# Designing a minibinder against a phytanoyl-CoA dioxygenase family protein

A phenylalanine in one of the target's strands meets the binder in two ways, offering its backbone for hydrogen bonding and its ring for packing. The target is a phytanoyl-CoA dioxygenase family protein from Oxalobacteraceae, possibly a single domain of it, and the binder has 93 residues. All structures and binding outcomes here come from prediction, and none has been measured.

Target sequence: GSGLHWDVSLAQPMPDKFQGLLYLTDCGHRDGAFHCVPGFHRQLADWLQQLPAGANPRETAEKTLVPQAVPGNAGDFVIWHQALPHCATPNYGNKPRIVQYLTYIPDEHSDHEVWI

Starting binder: MREFDAEVEVNGLRRPARIIFPFDDDDDFELDAAFLEAIAEGPEAVAELFYEAFGIRLHVEEADGNEIAFSFEAEDGDRSFRFRIVIFASDDD

Co-folded model of the target and the binder:
Amino acid sequence: GSGLHWDVSLAQPMPDKFQGLLYLTDCGHRDGAFHCVPGFHRQLADWLQQLPAGANPRETAEKTLVPQAVPGNAGDFVIWHQALPHCATPNYGNKPRIVQYLTYIPDEHSDHEVWI
Amino acid sequence: MREFDAEVEVNGLRRPARIIFPFDDDDDFELDAAFLEAIAEGPEAVAELFYEAFGIRLHVEEADGNEIAFSFEAEDGDRSFRFRIVIFASDDD
Repeated sequence: GSGLHWDVSLAQPMPDKFQGLLYLTDCGHRDGAFHCVPGFHRQLADWLQQLPAGANPRETAEKTLVPQAVPGNAGDFVIWHQALPHCATPNYGNKPRIVQYLTYIPDEHSDHEVWI
Repeated sequence: MREFDAEVEVNGLRRPARIIFPFDDDDDFELDAAFLEAIAEGPEAVAELFYEAFGIRLHVEEADGNEIAFSFEAEDGDRSFRFRIVIFASDDD
């Protein structure tokens, strides 16, 4: 399954852009709820500077940061700064998960060319 | 985490809902402060914040002074959903 990640380049400084998720179905703690490391977006720049030279920040995040579930019911919104690491899975339950992701970054193909 | 009480209408059914910011209370000023300011300014400011943050155009609806009401549509594959959101911005008026 997918681990903690960012959908945007980590190049610093990062603009203040936001992402969101609207739950379209009820998702309990084990039903594929949104997971993230609350507050980590404010630590990202310093954390990147502290990484050993040559370390891959995305791999390091998956191995060392511990996500928390943010469960919700249909109609609940989750809103986060794009620097917040998150994952859309895992779904340990048997119920389908339906969500609508909201993003303000219209040029995803350009961002792929400059990602860190 | 910070939460704001809301009401949503999903496919004609009203229910309580939440707007959730997964922050530490001590460290996360920027988005929730902008959201609080927008709530205090009124529904057009909230709609502008959602457009700037998500590219979503909220359709502002009539509301009294303590409610901010919006609608929008969302899609998931071939399905579409219509939402109506009411945010209660009261601190006891």

That phenylalanine is Phe77. The binder's second strand pairs with it and with target Ile79, using the backbones of Arg18 and Ile20. The following binder loop reaches target His41 and Arg42, while binder helices and strands cover a nonpolar patch running from target Phe18 to Leu24. Each variant is made from the baseline, the best design so far, and compared with it.

## The loop and helix beside the paired strand

Editing binder Phe23 to Ser leaves the ranking about the same. In this loop, the ring rests on target His41, whereas serine only grazes target Pro38 and Gly39. Binder Met1 also shifts from target Val70 to Pro38. The ring's contact appears dispensable here, and the baseline stays.

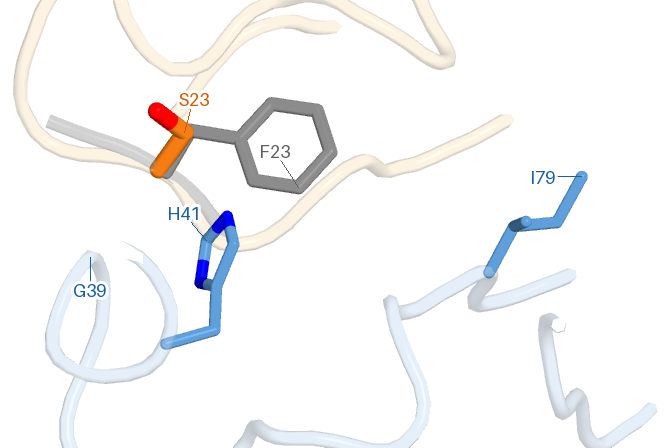
Binder Phe23 to Ser near target Gly39, His41 and Ile79, with the old side chain gray, the new one orange and target residues blue. These views use one predicted model apiece and draw its polar contacts as dashes; the text counts only contacts that most of the models share.

The edits Asp28 to Pro, Phe54 to Leu and Asp76 to Ala together also score about level with the baseline. Binder Pro28 gives up a hydrogen bond to target His41 and packing against Arg42. In the second helix, Leu54 keeps most of the ring's nonpolar partners, losing target Gly20 but adding a backbone hydrogen bond to Thr103. Binder Ala76 trades packing on target Ile98 for a backbone hydrogen bond to Gln100. Gains and losses may cancel, and the edits are not kept.

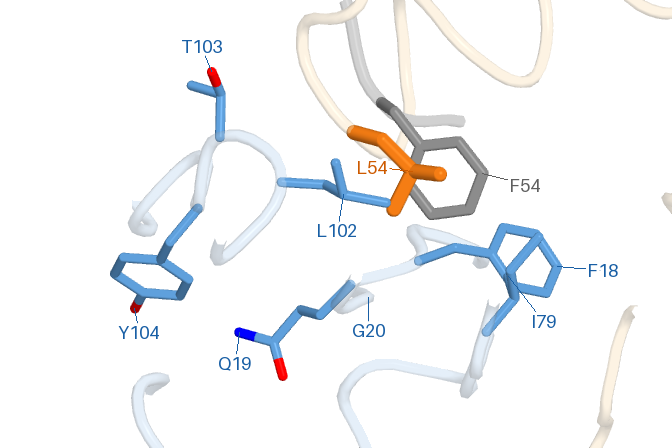
Binder Phe54 to Leu among target Phe18, Gln19, Ile79 and Leu102.

## The second strand and its neighbors

With Ala17 to Trp, the binder is predicted to bind better. Alanine in this second-strand position simply touches target Gly75. Tryptophan hydrogen-bonds to that glycine's backbone and packs against target Phe77, plausibly because an indole combines a hydrogen-bond donor with a broad nonpolar face. Elsewhere, binder Phe29 gains target Phe18 and binder Phe83 gains Gly75, while contacts with target Val70 and Pro71 lapse. This variant becomes the baseline.

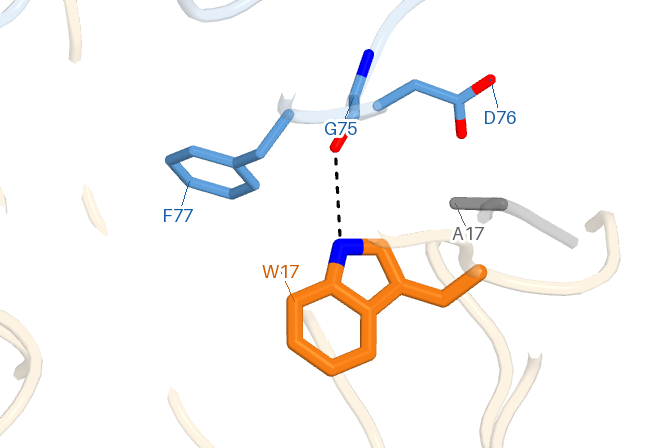
Binder Ala17 to Trp beside target Gly75, Asp76 and Phe77.

Pairing Trp17 to Tyr with Glu52 to Phe ranks far worse. No reliable bound arrangement emerges, so the new contacts are unknown. Tyrosine may not reproduce the indole's reach to target Gly75 and Phe77, but even alanine allowed docking. The other edit, which replaces a helix charge that only brushes target Tyr104, could also contribute. Trp17 stays.

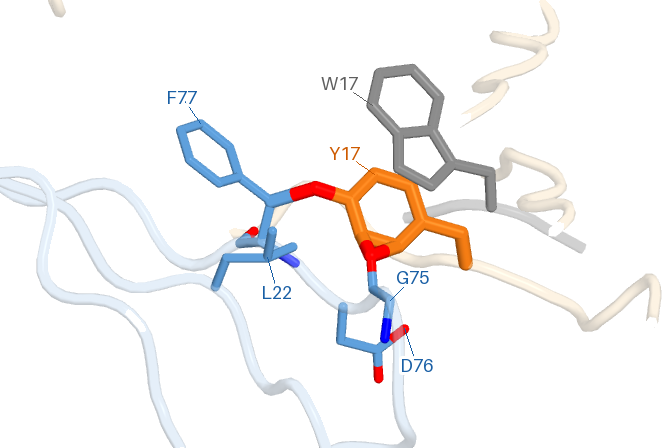
Binder Trp17 to Tyr near target Leu22, Gly75, Asp76 and Phe77.

The variant carrying Arg15 to Glu, Arg18 to Glu and Ile20 to Met underperforms badly in silico. In the baseline, binder Arg15 forms a salt bridge with target Asp26, Arg18 forms another with target Asp76, and Ile20 packs on target Val78. The variant cannot be docked with confidence and is dropped. Placing glutamates opposite aspartates probably turns attraction into repulsion, although the flexible methionine may share the blame.

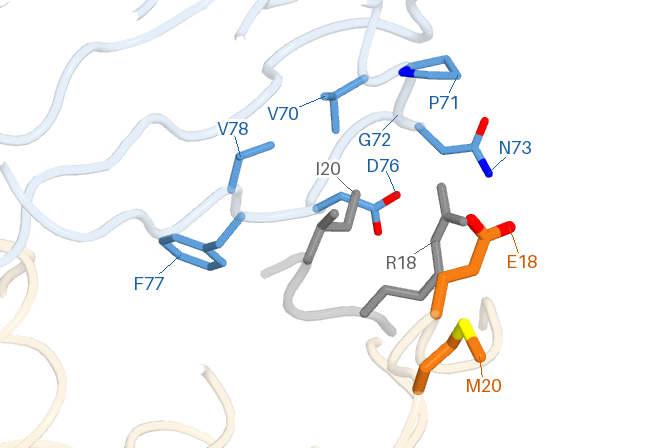
Binder Ile20 to Met and Arg18 to Glu, overlaid on the baseline pose near target Val70, Pro71, Asp76 and Val78.

## The nonpolar face around target Leu22 and Leu102

Combining Arg15 to Thr, Ile56 to Val and Phe83 to Trp is far inferior by the score. Threonine cannot make the salt bridge to target Asp26. Valine shortens a loop side chain that lies on target Phe77 and Leu102, and tryptophan enlarges a fourth-strand ring seated on target Leu22, Leu24 and Gly75. Without a trustworthy model of the complex, these possible costs cannot be separated. The baseline is unchanged.

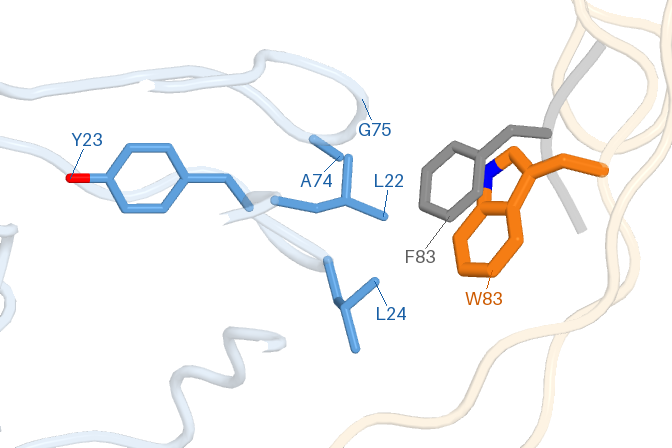
Binder Phe83 to Trp, overlaid on the baseline pose beside target Leu22, Leu24 and Gly75.

Arg15 to Thr, this time with Phe54 to Ser and Ile56 to Leu, is predicted to bind much worse. The binder's placement is again uncertain. Besides removing the salt bridge, the edits put a small polar group where a ring covered target Ile79 and Leu102, and reshape the nearby contact with Phe77. Every discarded Arg15 variant points toward a need for that charge, though none tests it alone.

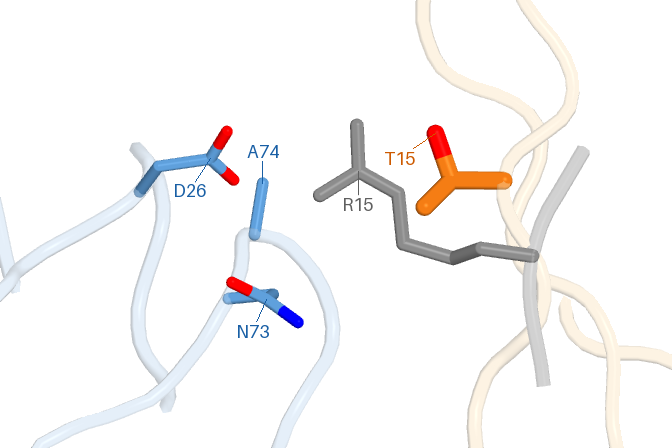
Binder Arg15 to Thr, overlaid on the baseline pose near target Asp26, Asn73 and Ala74.

Together, Ala74 to Tyr, Glu75 to Pro and Phe83 to Arg are predicted to destabilize the complex severely. Binder Ala74, in the third strand, sits against target Leu24 and Gln100, where tyrosine may be too bulky. Proline removes a backbone donor from the same strand, and arginine brings charge onto the target's Leu22 and Leu24. These explanations remain inferences because no dependable docking results, and the variant is set aside.

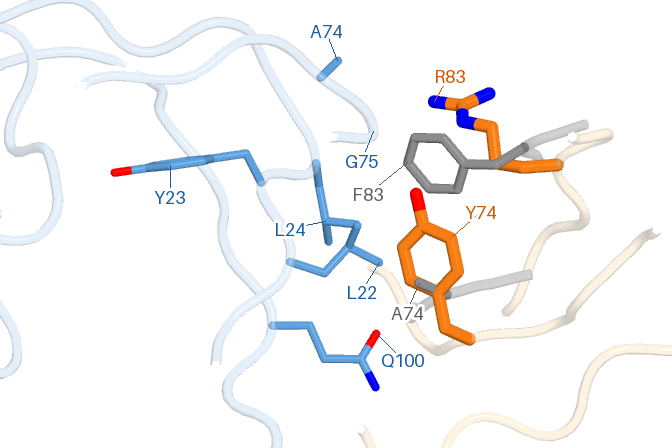
Binder Phe83 to Arg and Ala74 to Tyr, overlaid on the baseline pose near target Leu22, Leu24 and Gln100.

The set of Phe54 to Leu, Gly77 to Ala and Ser90 to Asp outperforms the baseline in silico. Binder Leu54 keeps target Ile79 but loses Leu102, and neither loop position, 77 or 90, holds a lasting contact before or after. Some packing on target Asp76, Phe77 and Ile98 disappears too. The contacts do not explain the gain, and all three edits are carried forward.

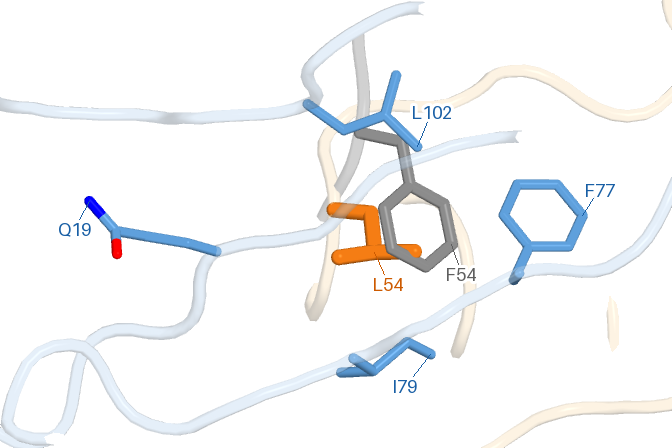
Binder Phe54 to Leu near target Gln19, Phe77, Ile79 and Leu102.

## The paired strand and the loop that leaves it

Pro22 to Ile with Ile56 to Phe ranks far below this baseline. Binder Pro22, just past the second strand, nestles against target Cys36, Val78, Trp80 and Leu84 and makes a backbone hydrogen bond with Gly39. Ile56 rests on target Phe77 and Leu102. Both replacements stay nonpolar, yet the prediction finds no convincing placement, leaving the cause unclear. The pair is not adopted.

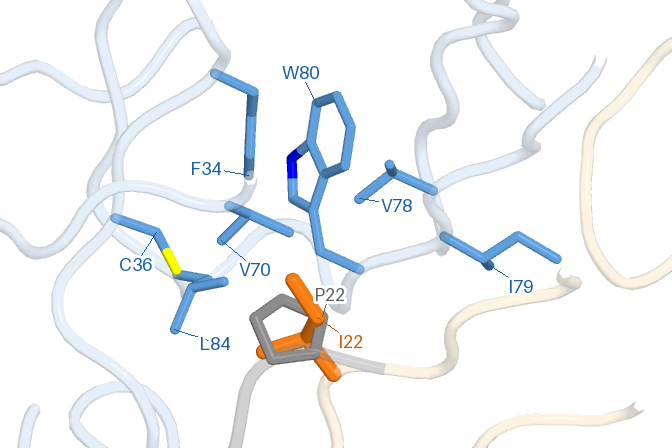
Binder Pro22 to Ile among target Cys36, Val70, Val78, Trp80 and Leu84.

A variant with Phe23 to Leu and Phe72 to Leu is also far inferior by the score. Binder Phe23 only skims target Pro38 and Gly39, while Phe72, in the third strand, packs against target Leu22 and Phe77. Since position 23 tolerated serine earlier, losing the ring at 72 is the likelier cost, but no firm model of the complex is available to check this. Both phenylalanines stay.

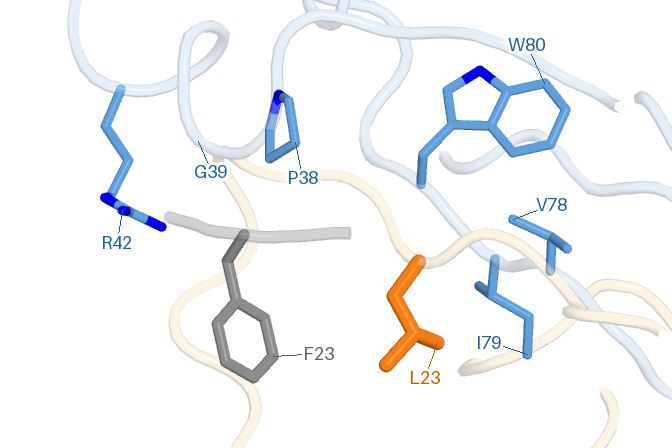
Binder Phe23 to Leu, overlaid on the baseline pose near target Pro38, Gly39 and Trp80.

Editing Pro22 to Ile, Phe23 to Ser and Asp91 to Asn gives much worse predicted binding. Binder Asp91 has no stable target partner, and Phe23 has only a slight one. Changing adjacent residues might unsettle the loop that presents position 22 to target Val78 and Trp80, but the docking is too uncertain to tell. The baseline holds.

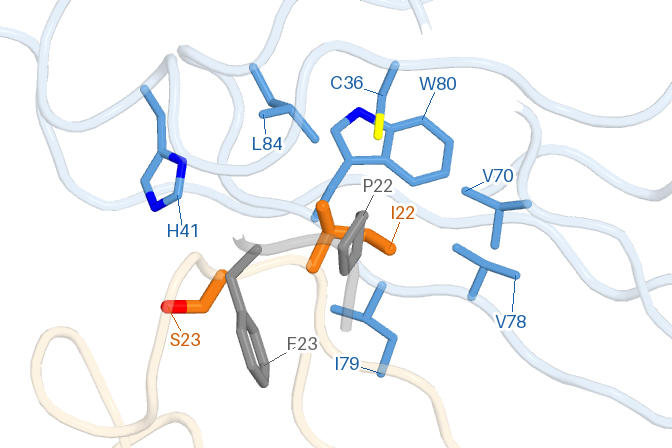
Binder Pro22 to Ile and Phe23 to Ser near target His41, Val78, Trp80 and Leu84.

The combination of Arg18 to Gln, Asp27 to Glu and Phe83 to Tyr underperforms by a wide margin in silico. Glutamine removes the charge that pairs with target Asp76. Glutamate lengthens the loop side chain bridging to target Arg42, and tyrosine adds a hydroxyl near target Leu24, Ala74 and Gly75. Each could disturb a close fit, and the variant, which lacks a credible bound structure, is discarded.

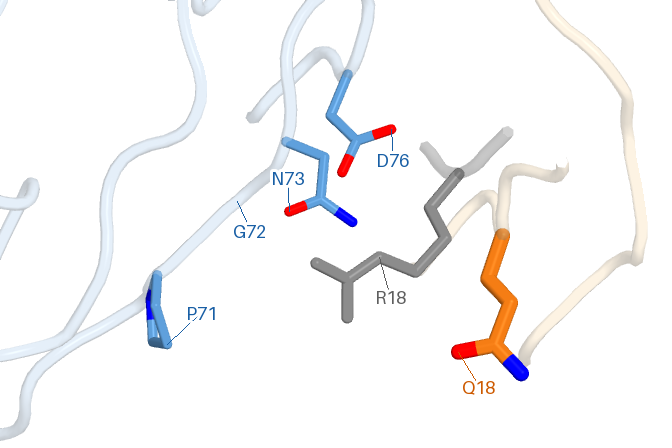
Binder Arg18 to Gln, overlaid on the baseline pose near target Pro71, Asn73 and Asp76.

On its own, Ile19 to Val ranks far worse. Both side chains pack against target Ile79 from the second strand, and binder Arg18 even regains packing on target Asp76. The contacts therefore do not account for the drop. Valine is one carbon smaller and may fill the space less completely. Ile19 is retained.

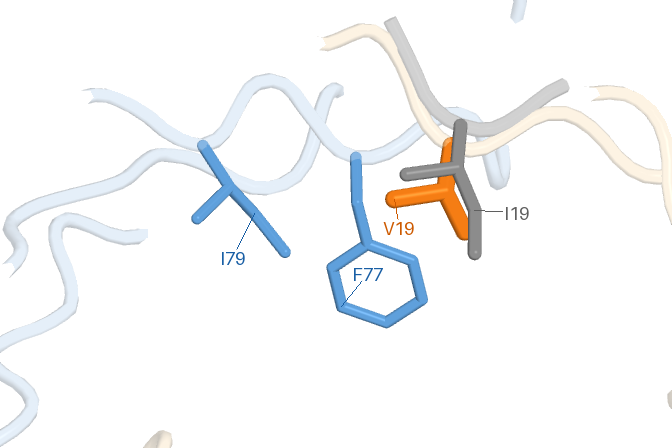
Binder Ile19 to Val beside target Phe77 and Ile79.

Pro22 to Ile, now with Glu52 to Arg and Ala53 to Tyr, is predicted to stabilize the complex. Binder Ile22 keeps target Val78, Trp80 and Leu84, exchanges Cys36 for Val70, and hydrogen-bonds through its backbone to Ile79 instead of Gly39. Unlike proline, it has a backbone NH, which may extend the strand pairing. In the helix, position 52 stays clear of the target and position 53 still only grazes Phe18.

Binder Phe23 gains target Phe18, binder Asp26 gains Arg42, and Asp27 hydrogen-bonds to target His41, while binder Leu31 leaves Ile79. Because Ile22 also appeared in poorly ranked variants, the credit belongs to the combination, which becomes the baseline.

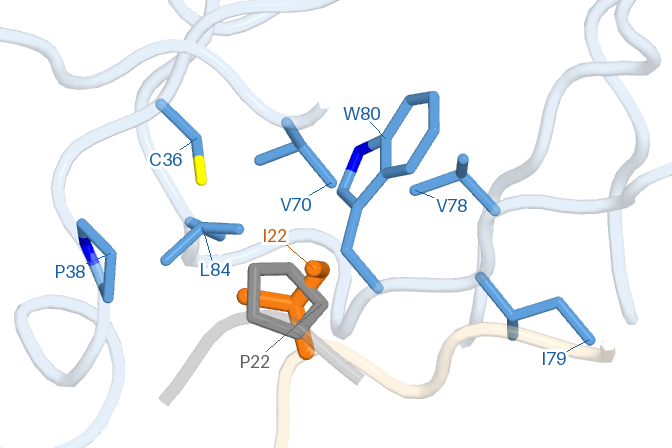
Binder Pro22 to Ile among target Cys36, Val70, Val78, Ile79, Trp80 and Leu84.

## The rim near target Gln100 and Arg42

With Val8 to Ala and Ile56 to Phe, the design is superior by the score. Position 8, in the first strand, has no persistent target contact either way. Binder Phe56 keeps target Leu102 and also reaches Gln100, as a larger, flat side chain might. Binder Arg18 recovers its hydrogen bond to the backbone of target Pro71, and binder Ala74 packs on Leu24. Both edits are kept. Ile22 and Phe56 ranked far worse together earlier, so their value evidently depends on the surrounding sequence.

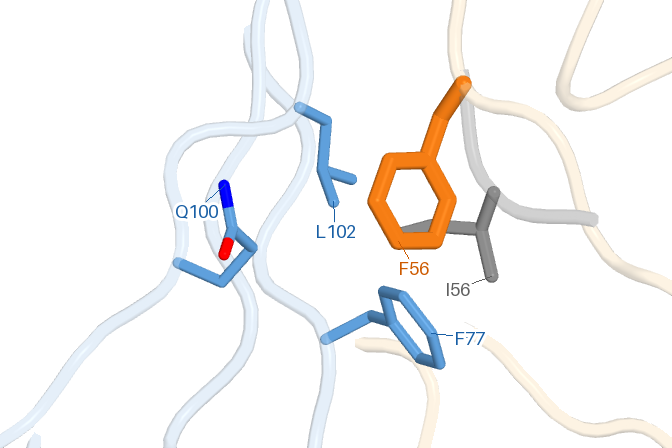
Binder Ile56 to Phe near target Phe77, Gln100 and Leu102.

Ile19 to Val alongside Asp24 to Pro is predicted to bind far worse. Binder Ile19 now lies on both target Phe77 and Ile79, and Asp24 rests against target Arg42. The variant has no well-defined bound position and is dropped. Valine's earlier result makes it a likely cause, though proline also removes a charge and constrains the loop.

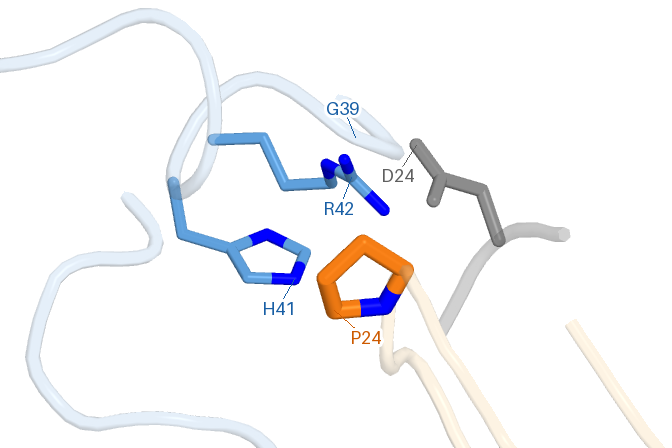
Binder Asp24 to Pro near target Gly39, His41 and Arg42.

The variant with Asp26 to Pro and Ala74 to Leu ranks much worse. Binder Pro26 loses the backbone hydrogen bond to target Arg42, and Asp28 takes over from Asp27 as the partner of target His41 and Arg42, suggesting a rearranged loop. Binder Leu74 leaves target Leu24 for Leu22 and Gln100. Either shift could be costly, and neither edit is kept.

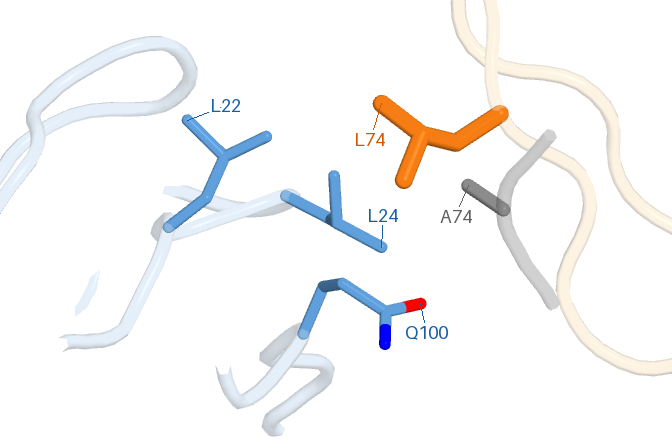
Binder Ala74 to Leu near target Leu22, Leu24 and Gln100.

## The resulting interface

The best design carries Val8 to Ala, Ala17 to Trp, Pro22 to Ile, Glu52 to Arg, Ala53 to Tyr, Phe54 to Leu, Ile56 to Phe, Gly77 to Ala and Ser90 to Asp. It ranks far better than the start, and its interface is predicted with confidence.

Best binder: MREFDAEAEVNGLRRPWRIIFIFDDDDDFELDAAFLEAIAEGPEAVAELFYRYLGFRLHVEEADGNEIAFSFEAEDADRSFRFRIVIFADDDD

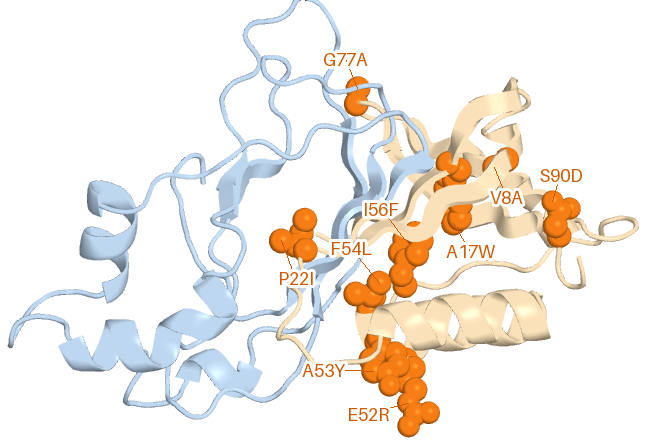
The whole complex, with the target pale blue, the binder pale orange and side chains that differ from the start as orange spheres.

The predictions favor a binder strand that pairs with the backbone of target Phe77 and Ile79 and covers the neighboring side chains with nonpolar groups. The clearest evidence, from single edits, supports tryptophan over alanine at binder position 17 and isoleucine over valine at 19. Ile20 and, in a suitable sequence context, Ile22 cover target Val70 and Val78, with the latter reaching Trp80 and Leu84.

Around this strand, the models favor complementary charges: binder Arg15 opposite target Asp26, Arg18 opposite target Asp76, and an acidic loop that presents Asp27 to target His41 and Arg42. They also favor nonpolar cover, with binder Phe72 and Phe83 on target Leu22, a small Ala74 beside Leu24, and Leu54 and Phe56 against Leu102.

The predictions argue against shortening Ile19. More tentatively, since these edits came in groups, they argue against removing either arginine's charge, replacing the rings at 72 or 83, enlarging position 74, making position 54 small and polar, and placing proline at 24, 26 or 75.